# Fitting a nanobody to a bacterial nucleotidyltransferase domain

This site on a bacterial nucleotidyltransferase domain-containing protein posed a mixed chemical problem. Nonpolar side chains on its helices and strands lay among aspartates and arginines, so a binder had to cover greasy surface while accommodating charges of both signs.

Target sequence: MVAAESEIVVIALIVDNTVQIAELCRRQIVRKLEVFGSATTDRFDSATSDVDMIVDLEPYSDDIADRYLDLAYGLEEILGRSVDLITSRSIRNPYFRLAVDSQRETVYEDVNREAAA

Starting nanobody: EVQLVESGGGLVRAGGSLRLSCAASLRILDDYDTAVGWFRQDPGKEREFVAAIFGSRGRTSYPDSVKGRFTISKDNARNAVYLQMNNLKPEDTAVYYCAVNRGLTTRPEFYDYWGQGTQVTVSS

The predicted pose of the binder on its target:
């Protein structure tokens, strides 16, 4: 069906820290965390590039700002650099959404598994 | 259609204090998924993040350049946010903007609503 698909590259910085990222995401009740932008390409500059991320923190409650900030600070601590953390809910520009959808890659997802008998 | 109106700017000598106010036309400032921020801009330069207050619990964030000198707060009675600026320095001279976003970010690109700005001038 698709004539050509580019394989999205997730930088080693993310891959090498998957366990710590997953633990943080579980603590902050993250539904899904994704990386986009330069961290999904071979153009990421390990010395200067910020890491762009999208997080699904649904559902929201009155502690959402604490969850968001603790997640953002925790990711910066794990990755040793600035993280631009954007919530899925804040993406309202349709052009931005389309551009991001073509270059986002999952780092963590809370997979609700139905209980096996 | 949120309108934000800043006030309280003016001329002050170095070491002085000012309190900026930001009044909103709608009850959006206390929503738990909302950030209210102060930004500042010199002519010809990019907007600089100064302070933000997040959600209904009011957690705050500041860059190092103002931490310990500036305090953001909300008025519960209200629909207003304040920036208390103490120990002002000449480099704090700028137009100060109040802004609101329904994403929890300090990046100005994601702020949906902006005030017209209020001038703060700090003389030596």
């Amino acid at each position: 069906m698709v004539a050509a698909e580019s394989e999205i590259v997730v930088i080693a910085l993310i891959v090498d820290n998957t366990v710590q990222i997953a633990e943080l995401c579980r603590r902050q009740i993250v539904r899904k965390l994704e990386v986009f932008g330069s961290a999904t390409t071979d153009r990421f500059d390990s010395a200067t590039s910020d890491v762009d991320m999208i997080v699904d923190l649904e559902p929201y409650s009155d502690d959402i700002a604490d969850r968001y900030l603790d997640l953002a600070y925790g990711l910066e601590e794990i990755l040793g650099r600035s993280v631009d953390l954007i919530t899925s809910r804040s993406i309202r520009n349709p052009y931005f959404r389309l551009a991001v959808d073509s270059q986002r890659e999952t780092v963590y997802e809370d997979v609700n598994r139905e209980a096996a008998a | 259609e949120v309108q934000l109106v800043e006030s309280g700017g003016g001329l002050v000598r170095a070491g002085g204090s000012l309190r900026l106010s930001c009044a909103a036309s709608l009850r959006i400032l206390d929503d738990y998924d909302t950030a209210v921020g102060w930004f500042r801009q010199d002519p010809g330069k990019e907007r600089e993040f100064v302070a933000a207050i997040f959600g209904s619990r009011g957690r705050t964030s500041y860059p190092d350049s103002v931490k310990g000198r500036f305090t953001i707060s909300k008025d519960n009675a209200r629909n207003a946010v304040y920036l208390q600026m103490n120990n002002l320095k000449p480099e704090d001279t700028a137009v100060y903007y109040c802004a609101v976003n329904r994403g929890l970010t300090t990046r100005p690109e994601f702020y949906d609503y902006w005030g017209q700005g209020t001038q703060v001038t700090v003389s030596s």

All structures and binding outcomes here were predicted rather than measured. Numbering runs sequentially along each chain, without an antibody scheme.

Initially, the nanobody's CDR1 lay against the target's Y60 loop, CDR2 met the acidic stretch from D62 to D70, and CDR3 reached from Y68 across I86 to F96. Each mutant was compared with its parent, the best design up to that point.

## 1. R57S

R57S in CDR2 came out behind in the prediction and was dropped. The arginine had formed salt bridges with target D62 and D66 and a hydrogen bond to the D62 backbone. Serine only grazed A65 and D66, probably lacking both the reach and the charge to engage this acidic patch.

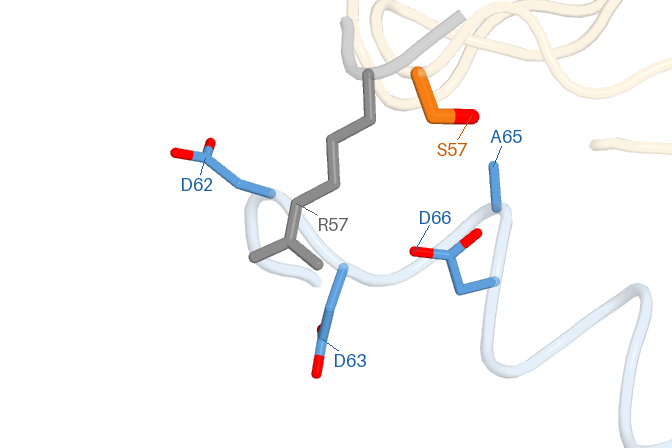
R57S beside target D62, D63, A65 and D66, with the old side chain gray, the new one orange and target residues blue. Dashes in these pictures mark polar contacts in a single prediction; a bond that most other predictions lack is treated as absent in the text.

## 2. F54V and T105S

The mutant combining F54V in CDR2 with T105S in CDR3 was predicted to bind more weakly, so the parent stayed. Binder F54 had rested on target L69, while T105 had brushed target Y68. The mutant could not be placed reliably. Both mutations removed nonpolar surface, but their effects could not be separated.

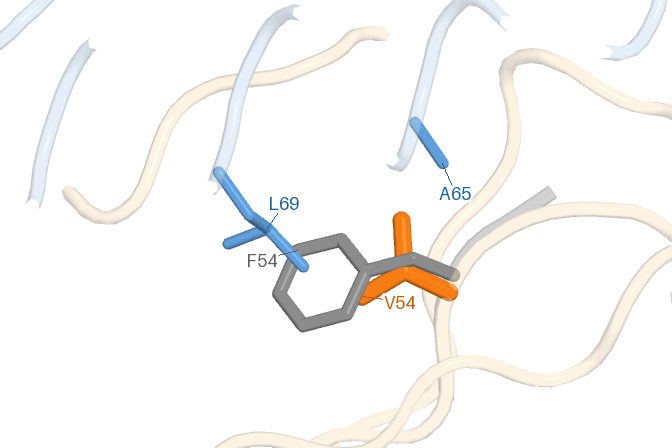
F54V with target A65 and L69.

## 3. R102E and F110L

R102E and F110L, both in CDR3, came out ahead in the prediction and were kept. Binder R102 had skimmed target R92, whereas E102 made a backbone hydrogen bond with it, and the charge reversal may have relieved repulsion. L110 retained phenylalanine's contacts with target I86 and F96. Nearby, binder N101 gained a hydrogen bond to target S90, and binder L104 traded its backbone hydrogen bond to Y68 for bonds to T87. Neither mutation could be credited alone.

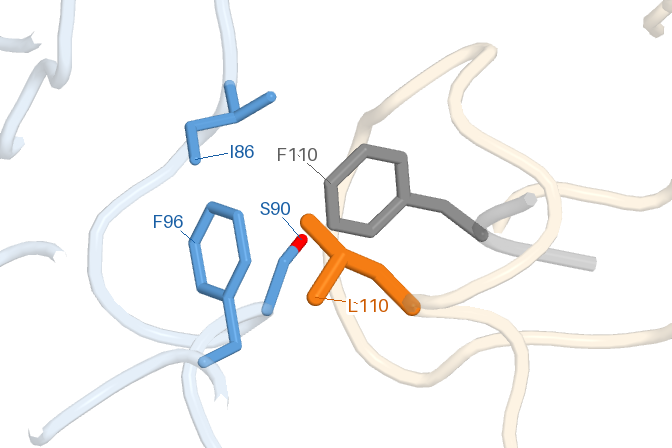
F110L with target I86, S90 and F96.

## 4. L110K

With L110K, predicted binding was far weaker, and the mutation was discarded. Leucine had covered target I86 and F96, and the lysine mutant had no dependable placement. The likely cost was burying a charged amine against nonpolar side chains.

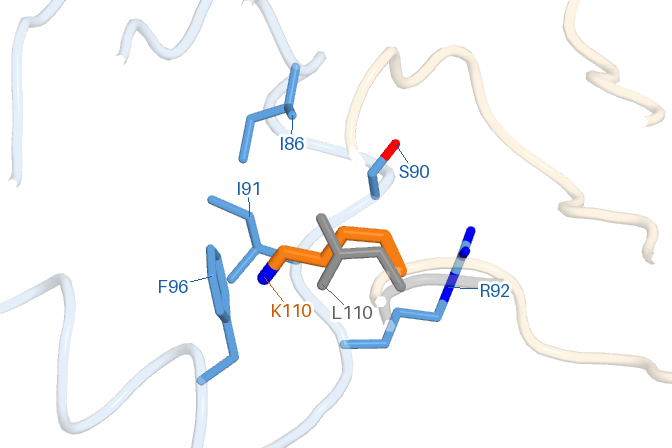
L110K laid onto the parent's pose, with target I86, S90, I91, R92 and F96.

## 5. S56K and T105S

Pairing S56K in CDR2 with T105S left the mutant behind in the prediction, and the parent stood. Binder S56 had grazed target D62, but lysine found no lasting partner. T105 had sat against target I86 and S90, while serine only brushed Y68 and I86. Binder E109 gained contact with target F96, but the N101 bond to target S90 and the L104 main-chain pairing with target T87 disappeared. Threonine's methyl group may have steadied CDR3, although it was not tested alone.

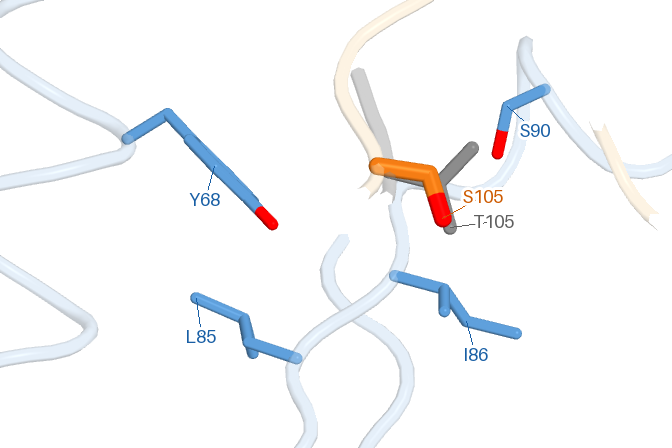
T105S with target Y68, L85, I86 and S90.

## 6. N101L

The CDR3 mutant N101L was predicted to bind more tightly and became the parent. Asparagine's hydrogen bond to target S90 gave way to leucine packing against the same residue. A surface hydrogen bond competes with water, so nonpolar coverage may have been worth more here.

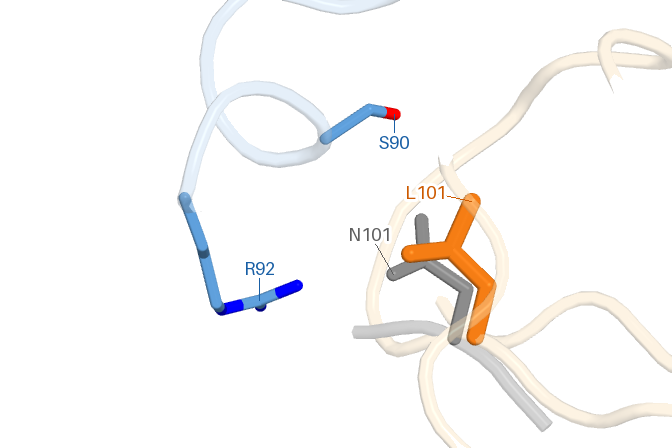
N101L with target S90 and R92.

## 7. L104T

L104T fell far behind in the prediction and was rejected. Leucine had nestled against target I64, Y68 and T87, with its backbone hydrogen-bonded to T87 and S90. No trustworthy arrangement emerged for the mutant. The shorter, more polar threonine probably could not fill that space.

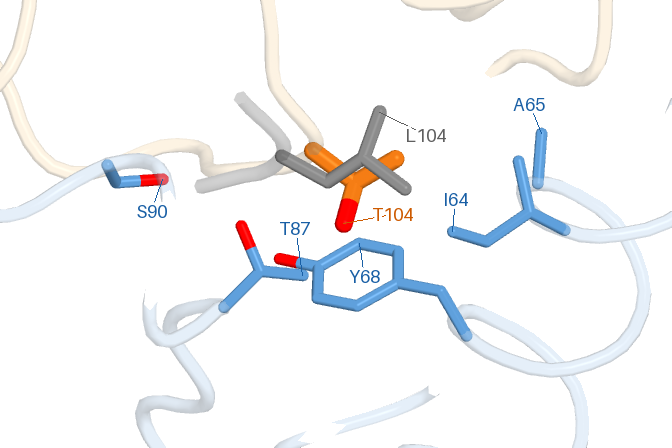
L104T laid onto the parent's pose, with target I64, A65, Y68, T87 and S90.

## 8. E102D and L104R

Together, E102D and L104R made predicted binding much weaker, and neither was kept. Binder E102 had by now formed a salt bridge with target R92. In the mutant's shifted pose, D102 lost that link and took over the main-chain pairing with target T87. R104 gave up leucine's packing, instead bridging to target E76 and hydrogen-bonding through its backbone to Y68 and L85. Binder Y32 slid from the target's Y60 loop to A65 and Y68. The new polar contacts apparently did not repay the disruption.

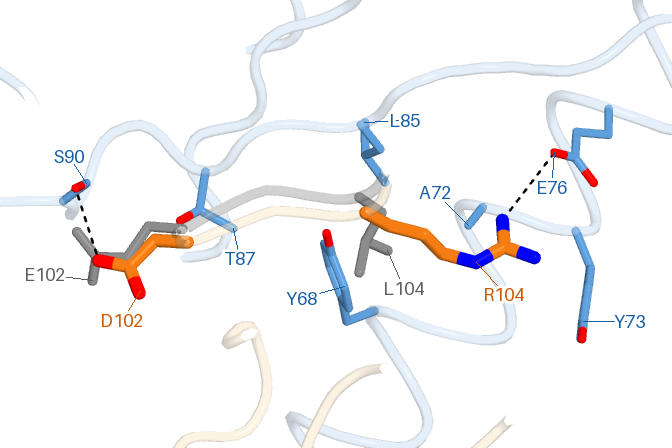
L104R and E102D, with the parent laid onto the new pose, near target Y68, E76, L85, T87 and S90.

## 9. R57K and T105D

The mutant carrying R57K and T105D came out far behind in the prediction, leaving the parent in place. Binder R57 had paired with target D66, and T105 had leaned on target I86. The new complex was too uncertain to interpret. Lysine preserved the positive charge, making aspartate beside nonpolar I86 a plausible culprit, but either mutation could have contributed.

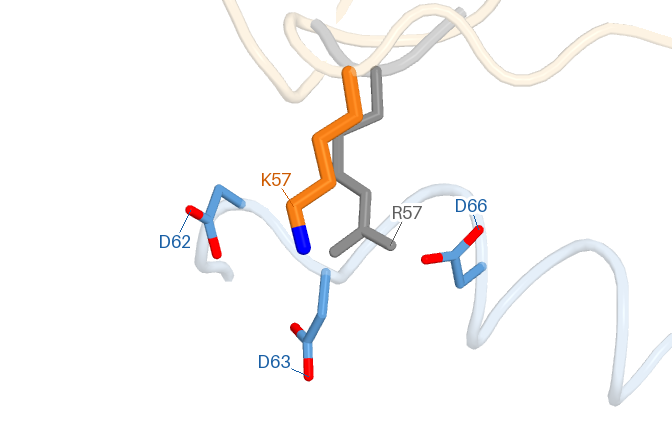
R57K with target D62, D63 and D66.

## 10. E102N and L110Y

E102N with L110Y was predicted to bind far more weakly and was set aside. N102 kept the backbone hydrogen bond to target R92 but lost the salt bridge. Y110 touched target S90 and I91 as well as I86 and F96, while binder R107 lost contact with I86. The missing charge, crowding by tyrosine, or both may have outweighed the broader contact.

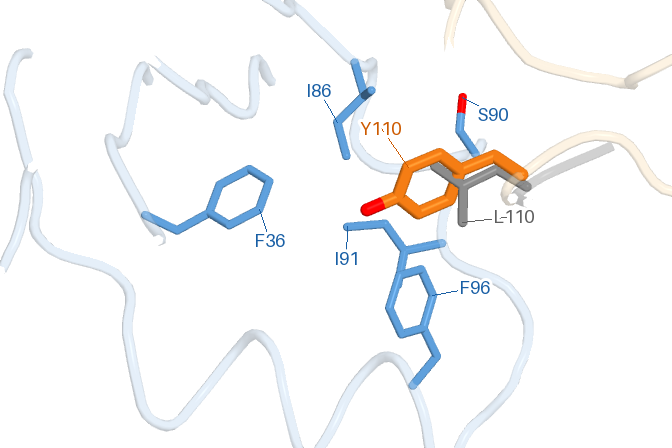
L110Y with target F36, I86, S90, I91 and F96.

## 11. T34I and L104F

T34I in CDR1 and L104F in CDR3 moved the design ahead in the prediction, and both were carried forward. Binder position 34 had no persistent target contact before or after. F104 preserved leucine's packing and backbone bonds and also reached target A65. Binder R57 regained its bond to the target D62 backbone, and E102 gained a salt bridge with target R89. The ring plausibly filled the space better, though an indirect contribution from I34 remained possible.

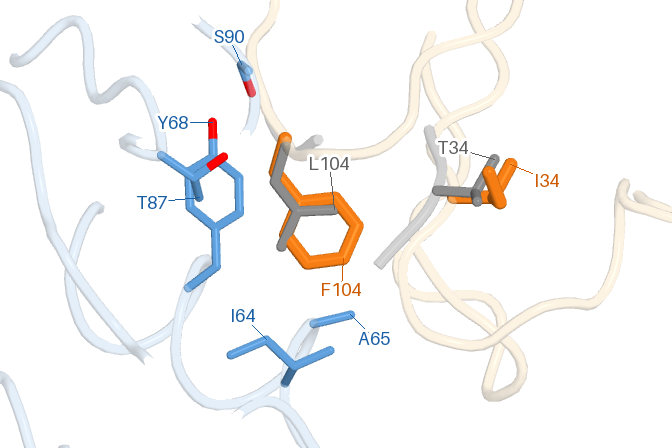
L104F and T34I with target I64, A65, Y68, T87 and S90.

## 12. G55R and R57Y

After G55R and R57Y in CDR2, predicted binding was much weaker, so the parent was retained. Binder G55 had lain just within reach of target A65, and R57 had bridged to target D62 and D66. The mutant found no convincing placement. Tyrosine could not supply those salt bridges, and arginine at position 55 may have lacked room.

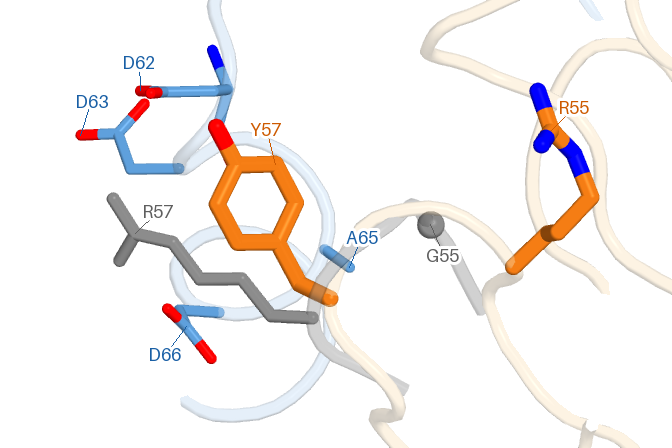
R57Y and G55R laid onto the parent's pose, with target D62, D63, A65 and D66.

## 13. Y32L and L110F

Y32L in CDR1, combined with the reversion L110F, came out behind in the prediction and was not adopted. Tyrosine had spanned target Y60, S61 and D62, whereas leucine reached only S61. F110 added contacts with target S90 and I91, but salt bridges from binder R57 to D62 and from binder E102 to R89 were lost. Reduced loop coverage or extra bulk at position 110 could have been responsible.

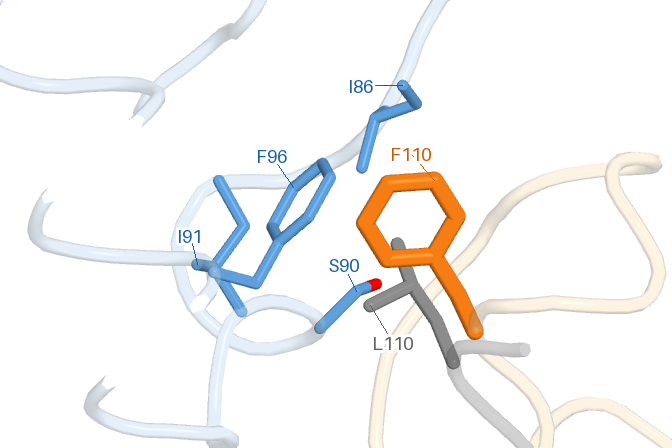
L110F with target I86, S90, I91 and F96.

## 14. G103R

G103R in CDR3 put the mutant far behind in the prediction, and glycine stayed. It had made only glancing contact with target T87 and S90, and the arginine mutant could not be positioned with confidence. Glycine's small size or backbone freedom probably let neighboring binder F104 settle against the target.

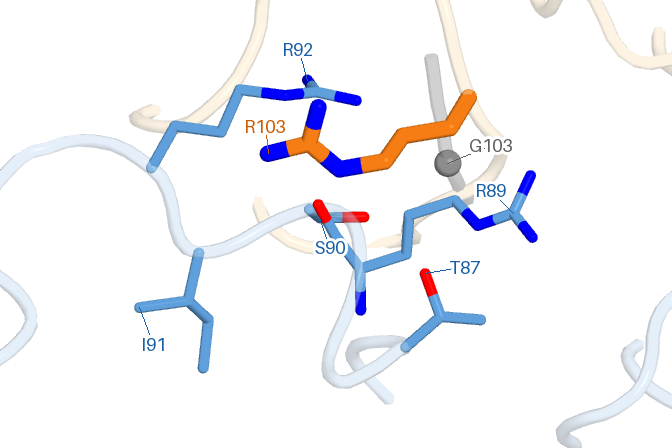
G103R laid onto the parent's pose, with target T87, R89, S90, I91 and R92.

## 15. I28T

I28T in CDR1 gave tighter predicted binding and joined the parent. Neither isoleucine nor threonine consistently touched the target, so the contacts did not explain the gain.

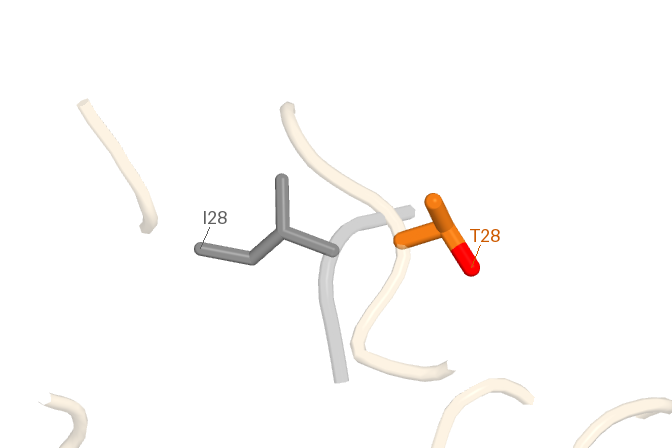
I28T, with no target residue close enough to be drawn.

## 16. R57F and L110S

The mutant with R57F and L110S was predicted to bind far more weakly and was dropped. F57 lay against target D62 but lost arginine's salt bridge to D66. S110 hydrogen-bonded to the target S90 backbone but gave up leucine's packing against I86 and F96. Each mutation seemed mismatched to its patch, though their shares of the loss were unknown.

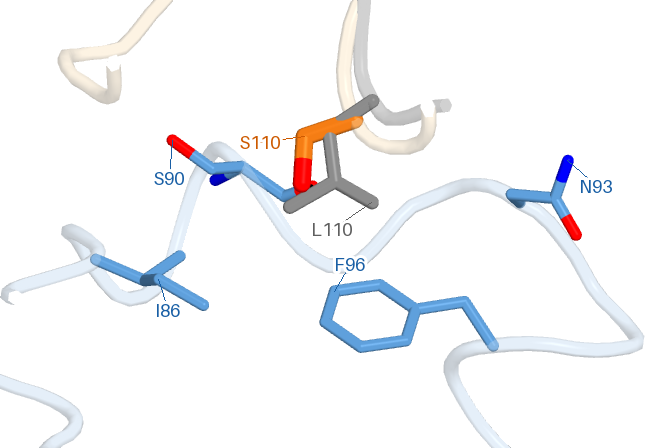
L110S with target I86, S90, N93 and F96.

## The resulting design and what the target favored

The best design came from mutant 15 and carried I28T, T34I, N101L, R102E, L104F and F110L. It came out far ahead of the starting nanobody in the prediction, with a confidently modelled interface.

Final sequence: EVQLVESGGGLVRAGGSLRLSCAASLRTLDDYDIAVGWFRQDPGKEREFVAAIFGSRGRTSYPDSVKGRFTISKDNARNAVYLQMNNLKPEDTAVYYCAVLEGFTTRPELYDYWGQGTQVTVSS

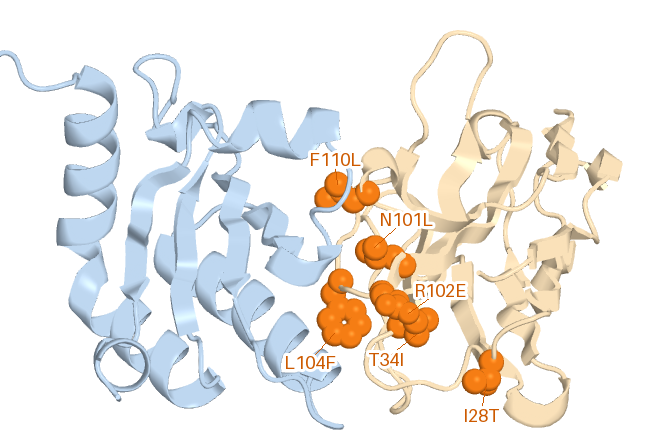
The final complex, with the target pale blue, the binder pale orange and side chains that differ from the start as orange spheres.

The predictions favored a nonpolar CDR3 core. Binder position 104 suited a large hydrophobic side chain against target I64, A65 and Y68, with its backbone paired to T87. Leucine suited position 110, over target I86 and F96, and position 101, beside target S90. Glycine was preferred at 103 and, less certainly, threonine at 105.

Around that core, the favored design matched charges. Binder R57 and R59 faced target D66, with R59 also reaching D70, and binder R107 paired with target D52 and D84. Acidic binder residues D33, E102 and D112 lay by target R89 and R92. Aromatic Y32 and F54 covered the target's Y60 loop and L69, respectively.

Single mutations argued against serine at 57, arginine at 103, threonine at 104 and lysine at 110. Paired mutations more tentatively warned against charge at 104 or 105 and aromatic rings at 110. Overall, the predictions favored keeping the core nonpolar and closely fitted, with charges placed where the target offered an opposite partner.